# A helical minibinder against adenylyl-sulfate kinase

An arginine stands at the rim of this site on a eukaryotic adenylyl-sulfate kinase, beside a hydrophobic groove formed by a helix and neighboring strands.

The target sequence is: MSTVGNSTNIFWQESPIGKTERQKLLNQKGCVVWITGLSGSGKSTLACSLSRELNNRGKLSYILDGDNLRHGLNKDLGFKAEDRVENIRRVGEVAKLFADAGLICIASLISPYRKDRDACREMIQNSSFIEASYSKPGFTVCNPHSVGS

The 68-residue binder starts as: QLTPEQQERIYERYREPVRAIARERGLSPDEYQRLRRTVFGRLGIDPGDLDPVAAVAELIDFIKEIQQ

Modelled complex:
């Protein structure tokens, strides 16, 4: 019996050009900067400021803004607890792809629960994941974590 | 208690002196955060986390470690 086209036939496809080659081409290592904070905390401003500084230093980065993604990738998601978890999971998957491409991915979104952020850290690998918390009042910005061992 | 306007005035008055001390003493991000909370707490303000300039500089330092 042929099973052509069903989901049981989906296999991982290897690319002849991998992350090491892409990073050599870009002269940088891919990573994720995960910026969390409440709505109105200034996290998007921090993400933009970081992106500008990286650009001035010749580093290629890309911002994943949680609000912007709700206009496209996450337009089907509401604000229930399940939707917020799924939002975070999707952003983590995209950030992983950007980091694998060799970019410095700046993820800026509401992600208040450590378990959800830790799931993204595990998926992306701790050594390439920088976590920061940015909040207001008092012009607070990040609460960075070590980049792991 | 302090109004938002009064908090803003006090924050603007003291934020750079506090940052200057942190630079002079070579404080780590955690030490700098504790200093900010101590100083501004005595002034009746919760400054929260690091200011944007310090936050960008700190994130750049972590990114540089990954780049090496």

Binder helix 3 lays V56, L59, I60, F62, I63 and I66 along the groove, passing the rim arginine, target R57. All structures and mutation effects here are computed, not measured. Each mutant is compared with the parent sequence, meaning the best design so far.

## Helix 3 and its surroundings

If I60L+Q67L were made, would binding to the target suffer? Yes, it is predicted to suffer. In the parent sequence, binder I60 rests against target L50, E53, L54 and R57, while binder Q67 hydrogen-bonds to the backbone of target K29. A leucine side chain cannot make that bond, and it branches differently from isoleucine. Either change could matter, but the mutant cannot be placed reliably on the target.

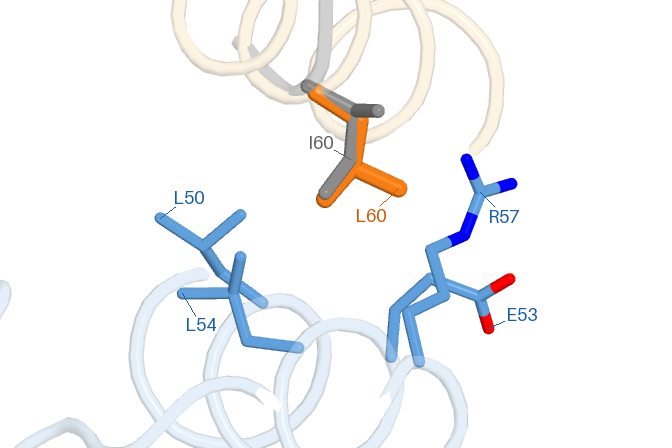
I60L, with the old side chain in gray, the new one in orange, and target L50, E53, L54 and R57 in blue. In every panel, a dashed line is a polar contact in that particular model; the text goes by what most predictions agree on, which may be fewer bonds.

What does L59I do to the strength of the complex? Nothing notable is predicted, so L59 stays. Isoleucine keeps the leucine's contacts with target V33, L46 and L50 and adds F139. As the pose shifts, binder E58 meets target V141, but binder I63 leaves target L50. These gains and losses plausibly cancel.

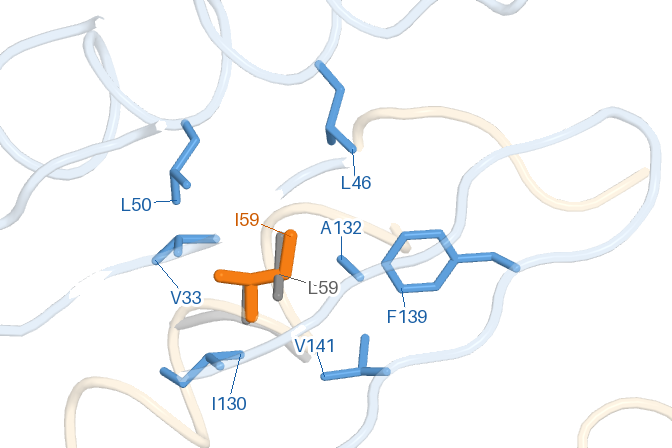
L59I among target V33, L46, L50, F139 and V141.

Does Y11V improve complementarity at the interface? No, predicted binding is essentially unchanged, and Y11 is retained. Neither residue at this helix 1 position makes a lasting contact with the target, which may explain why the swap matters little even though the pose shifts.

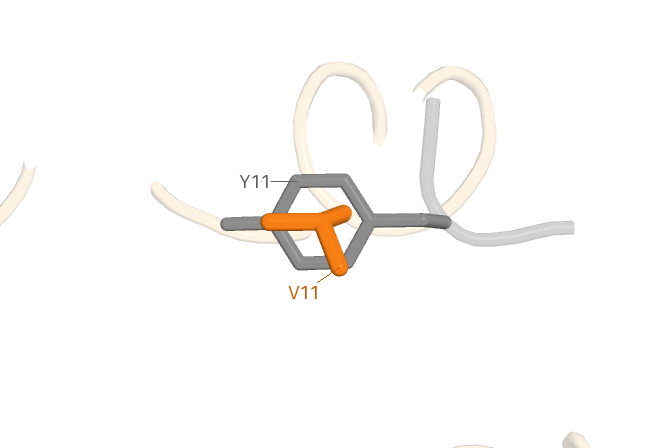
Y11V, with the old binder laid onto the new pose and no target residue near enough to draw.

In which direction does A55V+I63W shift affinity? Downward, according to the prediction. Binder A55 only grazes target L46, whereas binder I63 nestles among target V33, L50, L54 and I104. Tryptophan may be too bulky for that pocket, but the mutant has no dependable pose to inspect, and A55V could contribute too.

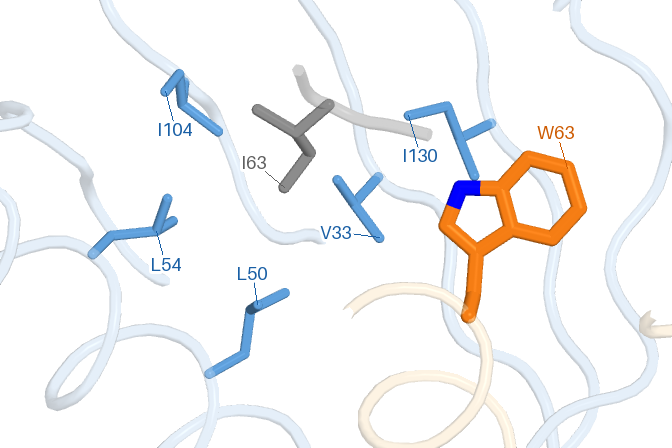
I63W laid onto the earlier pose, with target V33, L50, L54, I104 and I130.

How would I66L change the interaction with the target? It is expected to weaken it. Binder I66, near the end of helix 3, lies against target C31, S128 and I130, and with leucine there the binder's placement becomes uncertain. Since the two side chains have the same size and similar hydrophobicity, this spot appears to select for shape.

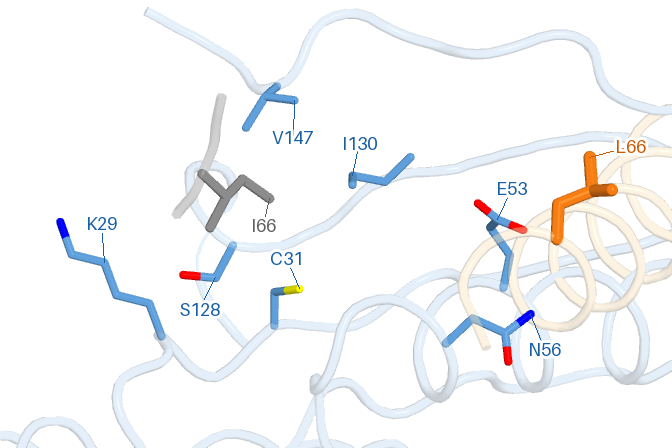
I66L laid onto the earlier pose, with target residues including K29, C31, S128 and I130.

## The basic rim

Does K64E confer improved recognition of the target? Yes, modelled recognition improves, and K64E enters the parent sequence. On helix 3, K64 holds a positive charge close to target R57. Glutamate forms a salt bridge with that arginine instead, in a shifted pose. Turning repulsion into attraction is the likely source of the gain.

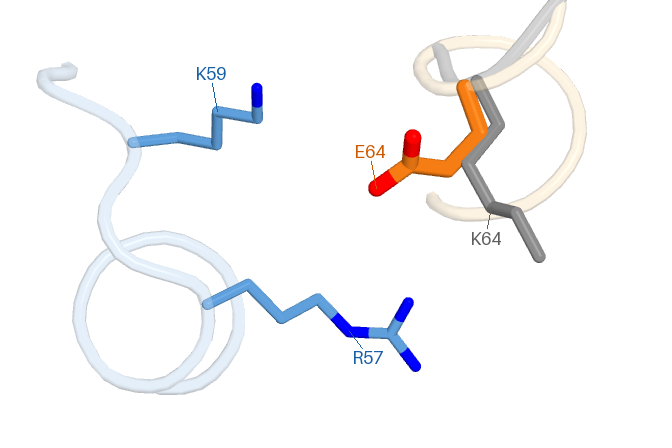
K64E beside target R57 and K59.

If I66N+Q67E were made, would binding suffer? Yes, predicted binding suffers badly, and no reliable pose emerges. Asparagine puts a polar amide where binder I66 meets target C31 and I130. Glutamate might seem to suit target K29, but binder Q67 bonds to that lysine's backbone, and a carboxylate cannot donate a hydrogen bond as glutamine can. The two effects cannot be separated here.

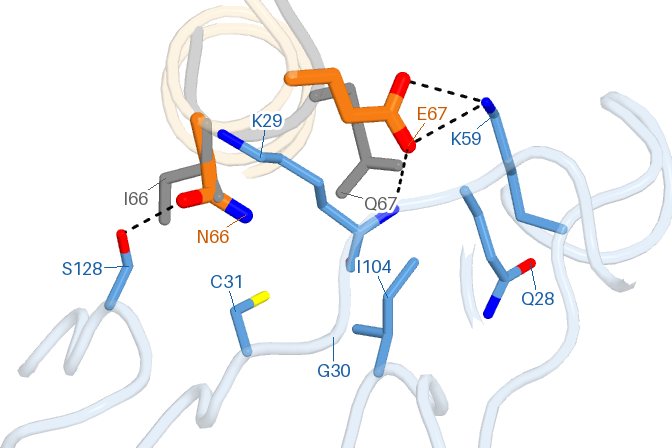
I66N+Q67E with target residues including Q28, K29, C31 and S128.

## The aromatic flank and nearby loops

What does binder L50P do to the strength of the complex? Nothing notable in the prediction, and it is not carried forward. The leucine, at the start of helix 3, just brushes target G138. Proline sits against target Y134, S135 and G138, and binder A55 settles against target Y134. Proline is often tolerated in a helix's first turn, but the added contacts bring no evident benefit.

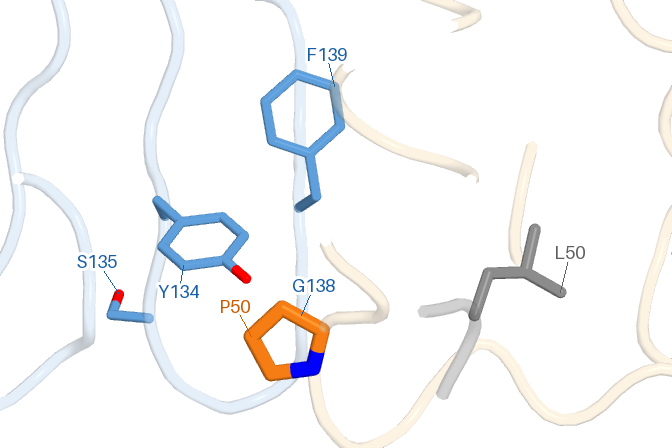
Binder L50P, with the old binder laid onto the new pose, near target Y134, S135, G138 and F139.

Does E24K+L59Y improve complementarity with the target? No, computed binding worsens. Binder L59 fits among target V33, L46 and L50, whereas tyrosine contacts target I130 in a different pose, suggesting that the ring does not fit the original pocket. On helix 1, E24K gives up a marginal contact with target V147 and reverses a charge, so it may share responsibility.

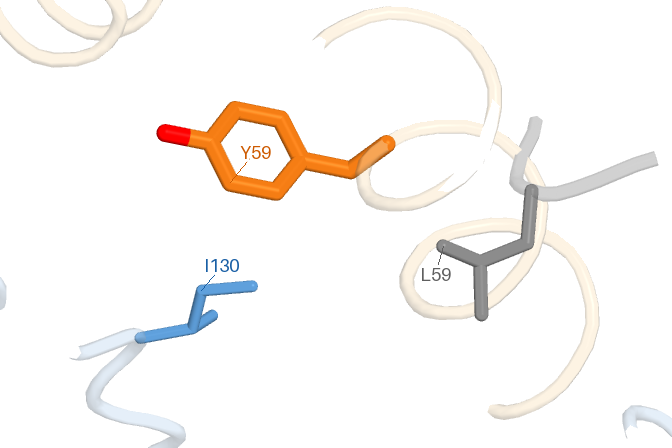
L59Y near target I130, with the old binder laid onto the new pose.

Which way does E24M shift affinity? Neither way: predicted affinity is about the same, and E24 stays. Methionine also loses the faint contact with target V147, so that contact seems dispensable. This points toward L59Y as the trouble in the previous mutant, although methionine does not test a positive charge.

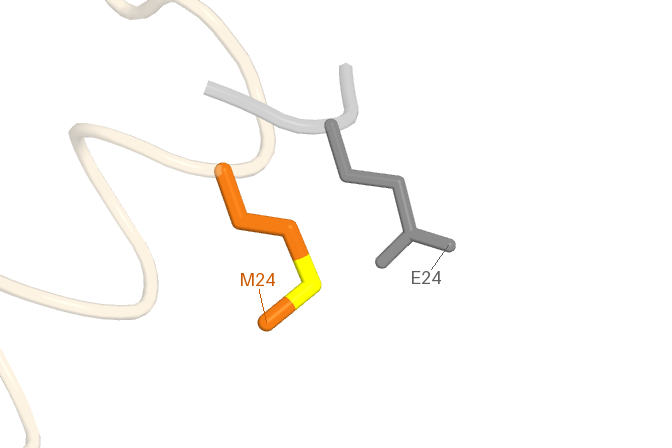
E24M, with the old binder laid onto the new pose and no target residue close enough to show.

How would P52R+A55R change the interaction? It is predicted to strengthen it greatly, and both mutations join the parent sequence. Binder P52 and A55, early in helix 3, only skim target L46 and Y134. The longer R55 reaches target F139, and the pose shifts so that binder E8 forms a salt bridge with target R52.

There are apparent costs: binder R52 lies near target R52, and binder E8 near target E53. The new contacts may outweigh these like-charge pairings, but neither mutation can be credited alone.

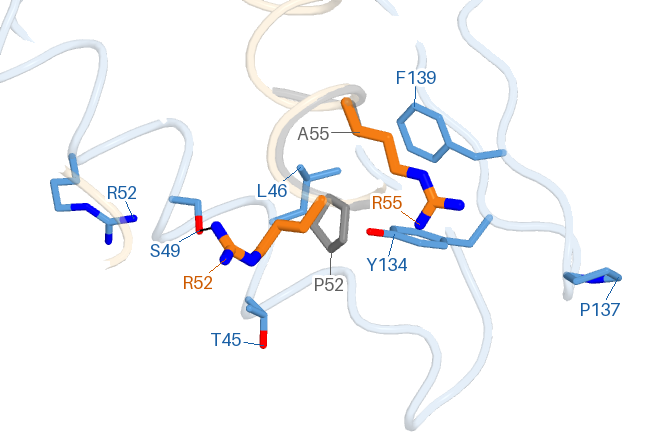
P52R+A55R with target residues including L46, R52, Y134 and F139.

Does D51N confer improved recognition? No, recognition is predicted to worsen. Neither side chain holds a contact with the target, yet binder E8 loses its salt bridge to target R52, while binder Q67 gains contact with target Q28. Aspartate often stabilizes the start of a helix, so an indirect effect on helix 3 is possible, but the contacts leave the cause open.

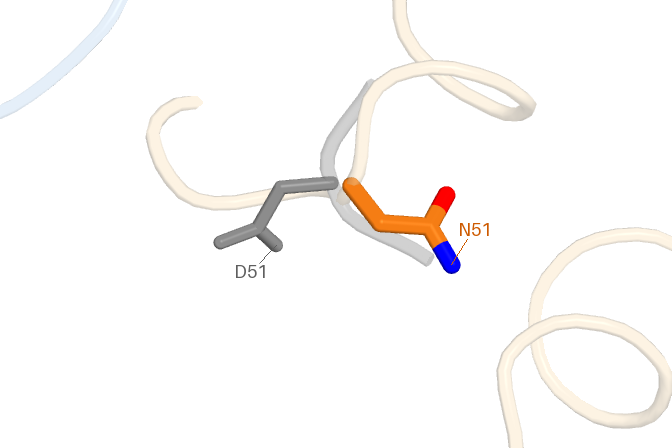
D51N, with no target residue within drawing range.

## The target helix and the groove beside it

If E8Y were made, would binding suffer? No, it is expected to hold steady, and the parent sequence is unchanged. On helix 1, E8 is attracted to target R52 but lies near the like charge of target E53. Tyrosine gives up both interactions, leans on E53 and hydrogen-bonds to target R57. The exchange appears roughly even.

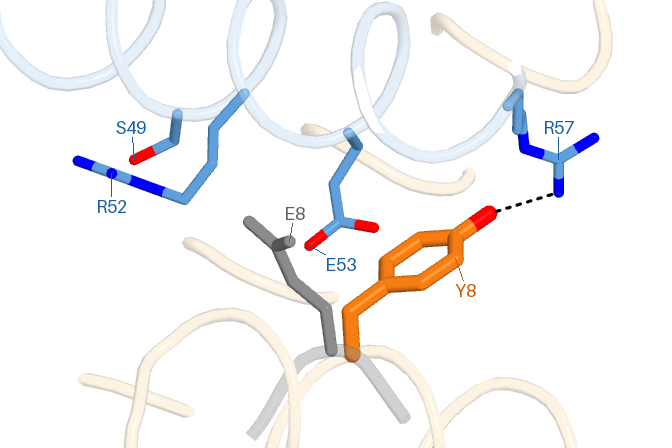
E8Y near target S49, R52, E53 and R57.

What does V56R do to the strength of the complex? It weakens the modelled complex. Binder V56 fits against target S49, L50 and E53. In a shifted pose, arginine touches target L46, hydrogen-bonds to S49 and forms a salt bridge with E53, but loses L50. Binder E58 also leaves target V141. The new polar bonds apparently fail to repay the loss of snug nonpolar packing.

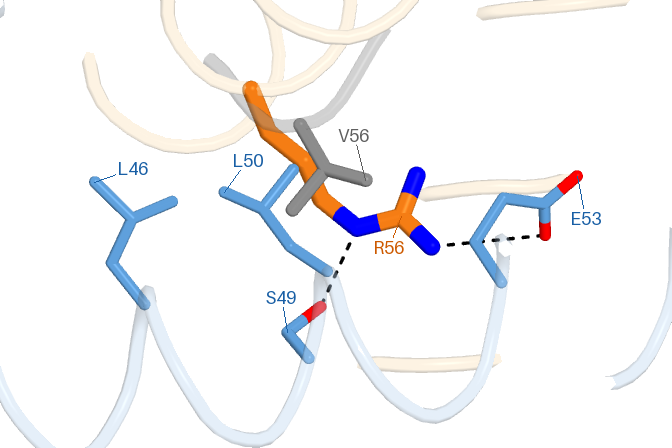
V56R against target L46, S49, L50 and E53.

Does R52D+I66M improve complementarity? No, predicted binding is far worse. Aspartate removes the repulsion from target R52 but forms no salt bridge, only grazing target T45, L46, S49 and Y134. Methionine keeps the contacts of binder I66 and adds target F129. Elsewhere, binder R55 bonds to target Y134, and binder R15 comes unfavorably close to target R57. These contacts do not readily explain so large a drop, though I66L has already shown position 66 to be sensitive.

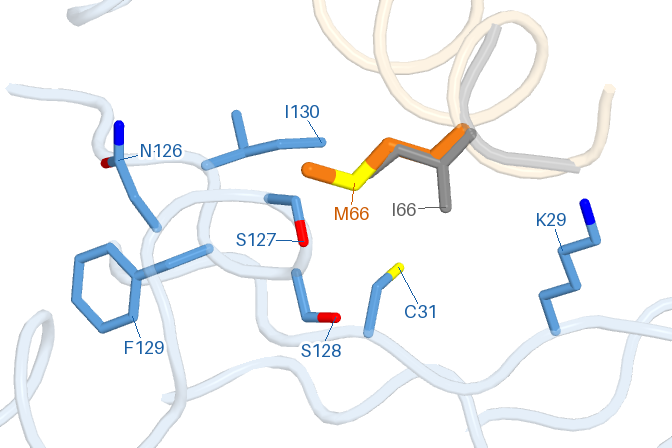
I66M with target residues including C31, S128, F129 and I130.

In which direction does L59P shift affinity? Sharply downward, by prediction. Binder L59 now contacts target V33, L46, L50 and V141, of which proline keeps only L50. The pose shifts, and binder E8 loses its salt bridge. Proline also lacks the backbone hydrogen needed in mid-helix, so it probably both distorts helix 3 and underfills the pocket.

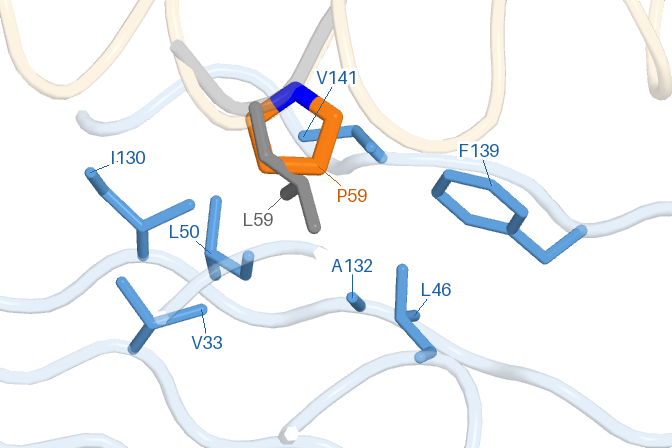
L59P among target V33, L46, L50, F139 and V141.

How would E8L change the interaction? It is predicted to strengthen it, and the mutation is kept. Leucine gives up the salt bridge to target R52 and lies against target E53 without repelling it. Binder R55 gains contact with target Y134, and binder R52 no longer crowds target R52. Tyrosine relieves the same repulsions without a net gain, so leucine's smaller, aliphatic shape may make the difference.

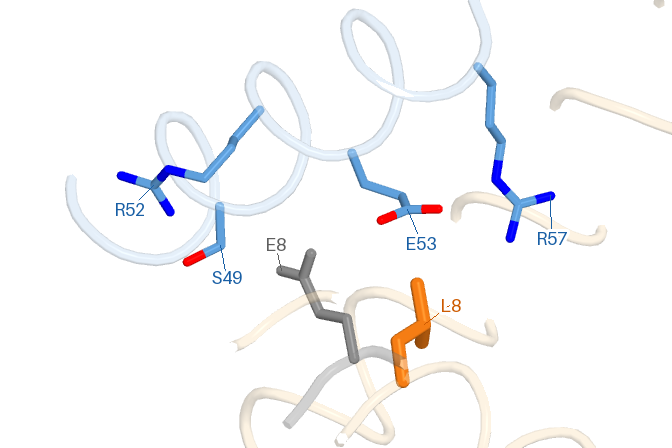
E8L near target S49, R52, E53 and R57.

## The whole interface

The best design carries E8L+P52R+A55R+K64E, has a confidently modelled interface, and is predicted to bind far better than the start.

Its sequence is: QLTPEQQLRIYERYREPVRAIARERGLSPDEYQRLRRTVFGRLGIDPGDLDRVARVAELIDFIEEIQQ

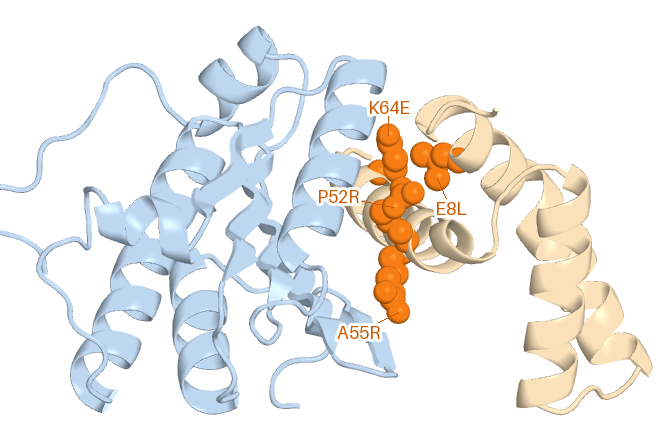
The final complex, with the target in pale blue, the binder in pale orange, and side chains that differ from the start as orange spheres.

The predictions favor a hydrophobic stripe on binder helix 3, with valine at 56, leucine or isoleucine at 59, and isoleucine at 66. I60, F62 and I63 complete the stripe, and Q67 bonds to the backbone of target K29. The evidence for these is thinner, since F62 is never varied and the others change only in paired mutations.

Around that core, the predictions favor glutamate at binder position 64, which joins binder E12 in pairing with target R57, and leucine at 8 against target E53. They also favor aspartate at 51 and the arginine pair at 52 and 55, with binder R55 lying along target L46, Y134 and F139.

The changes to avoid are a positive charge facing target R57, arginine at binder position 56, proline at 59 and even a modest reshaping of I66. Large aromatic rings at 59 and 63 are probably unwelcome too.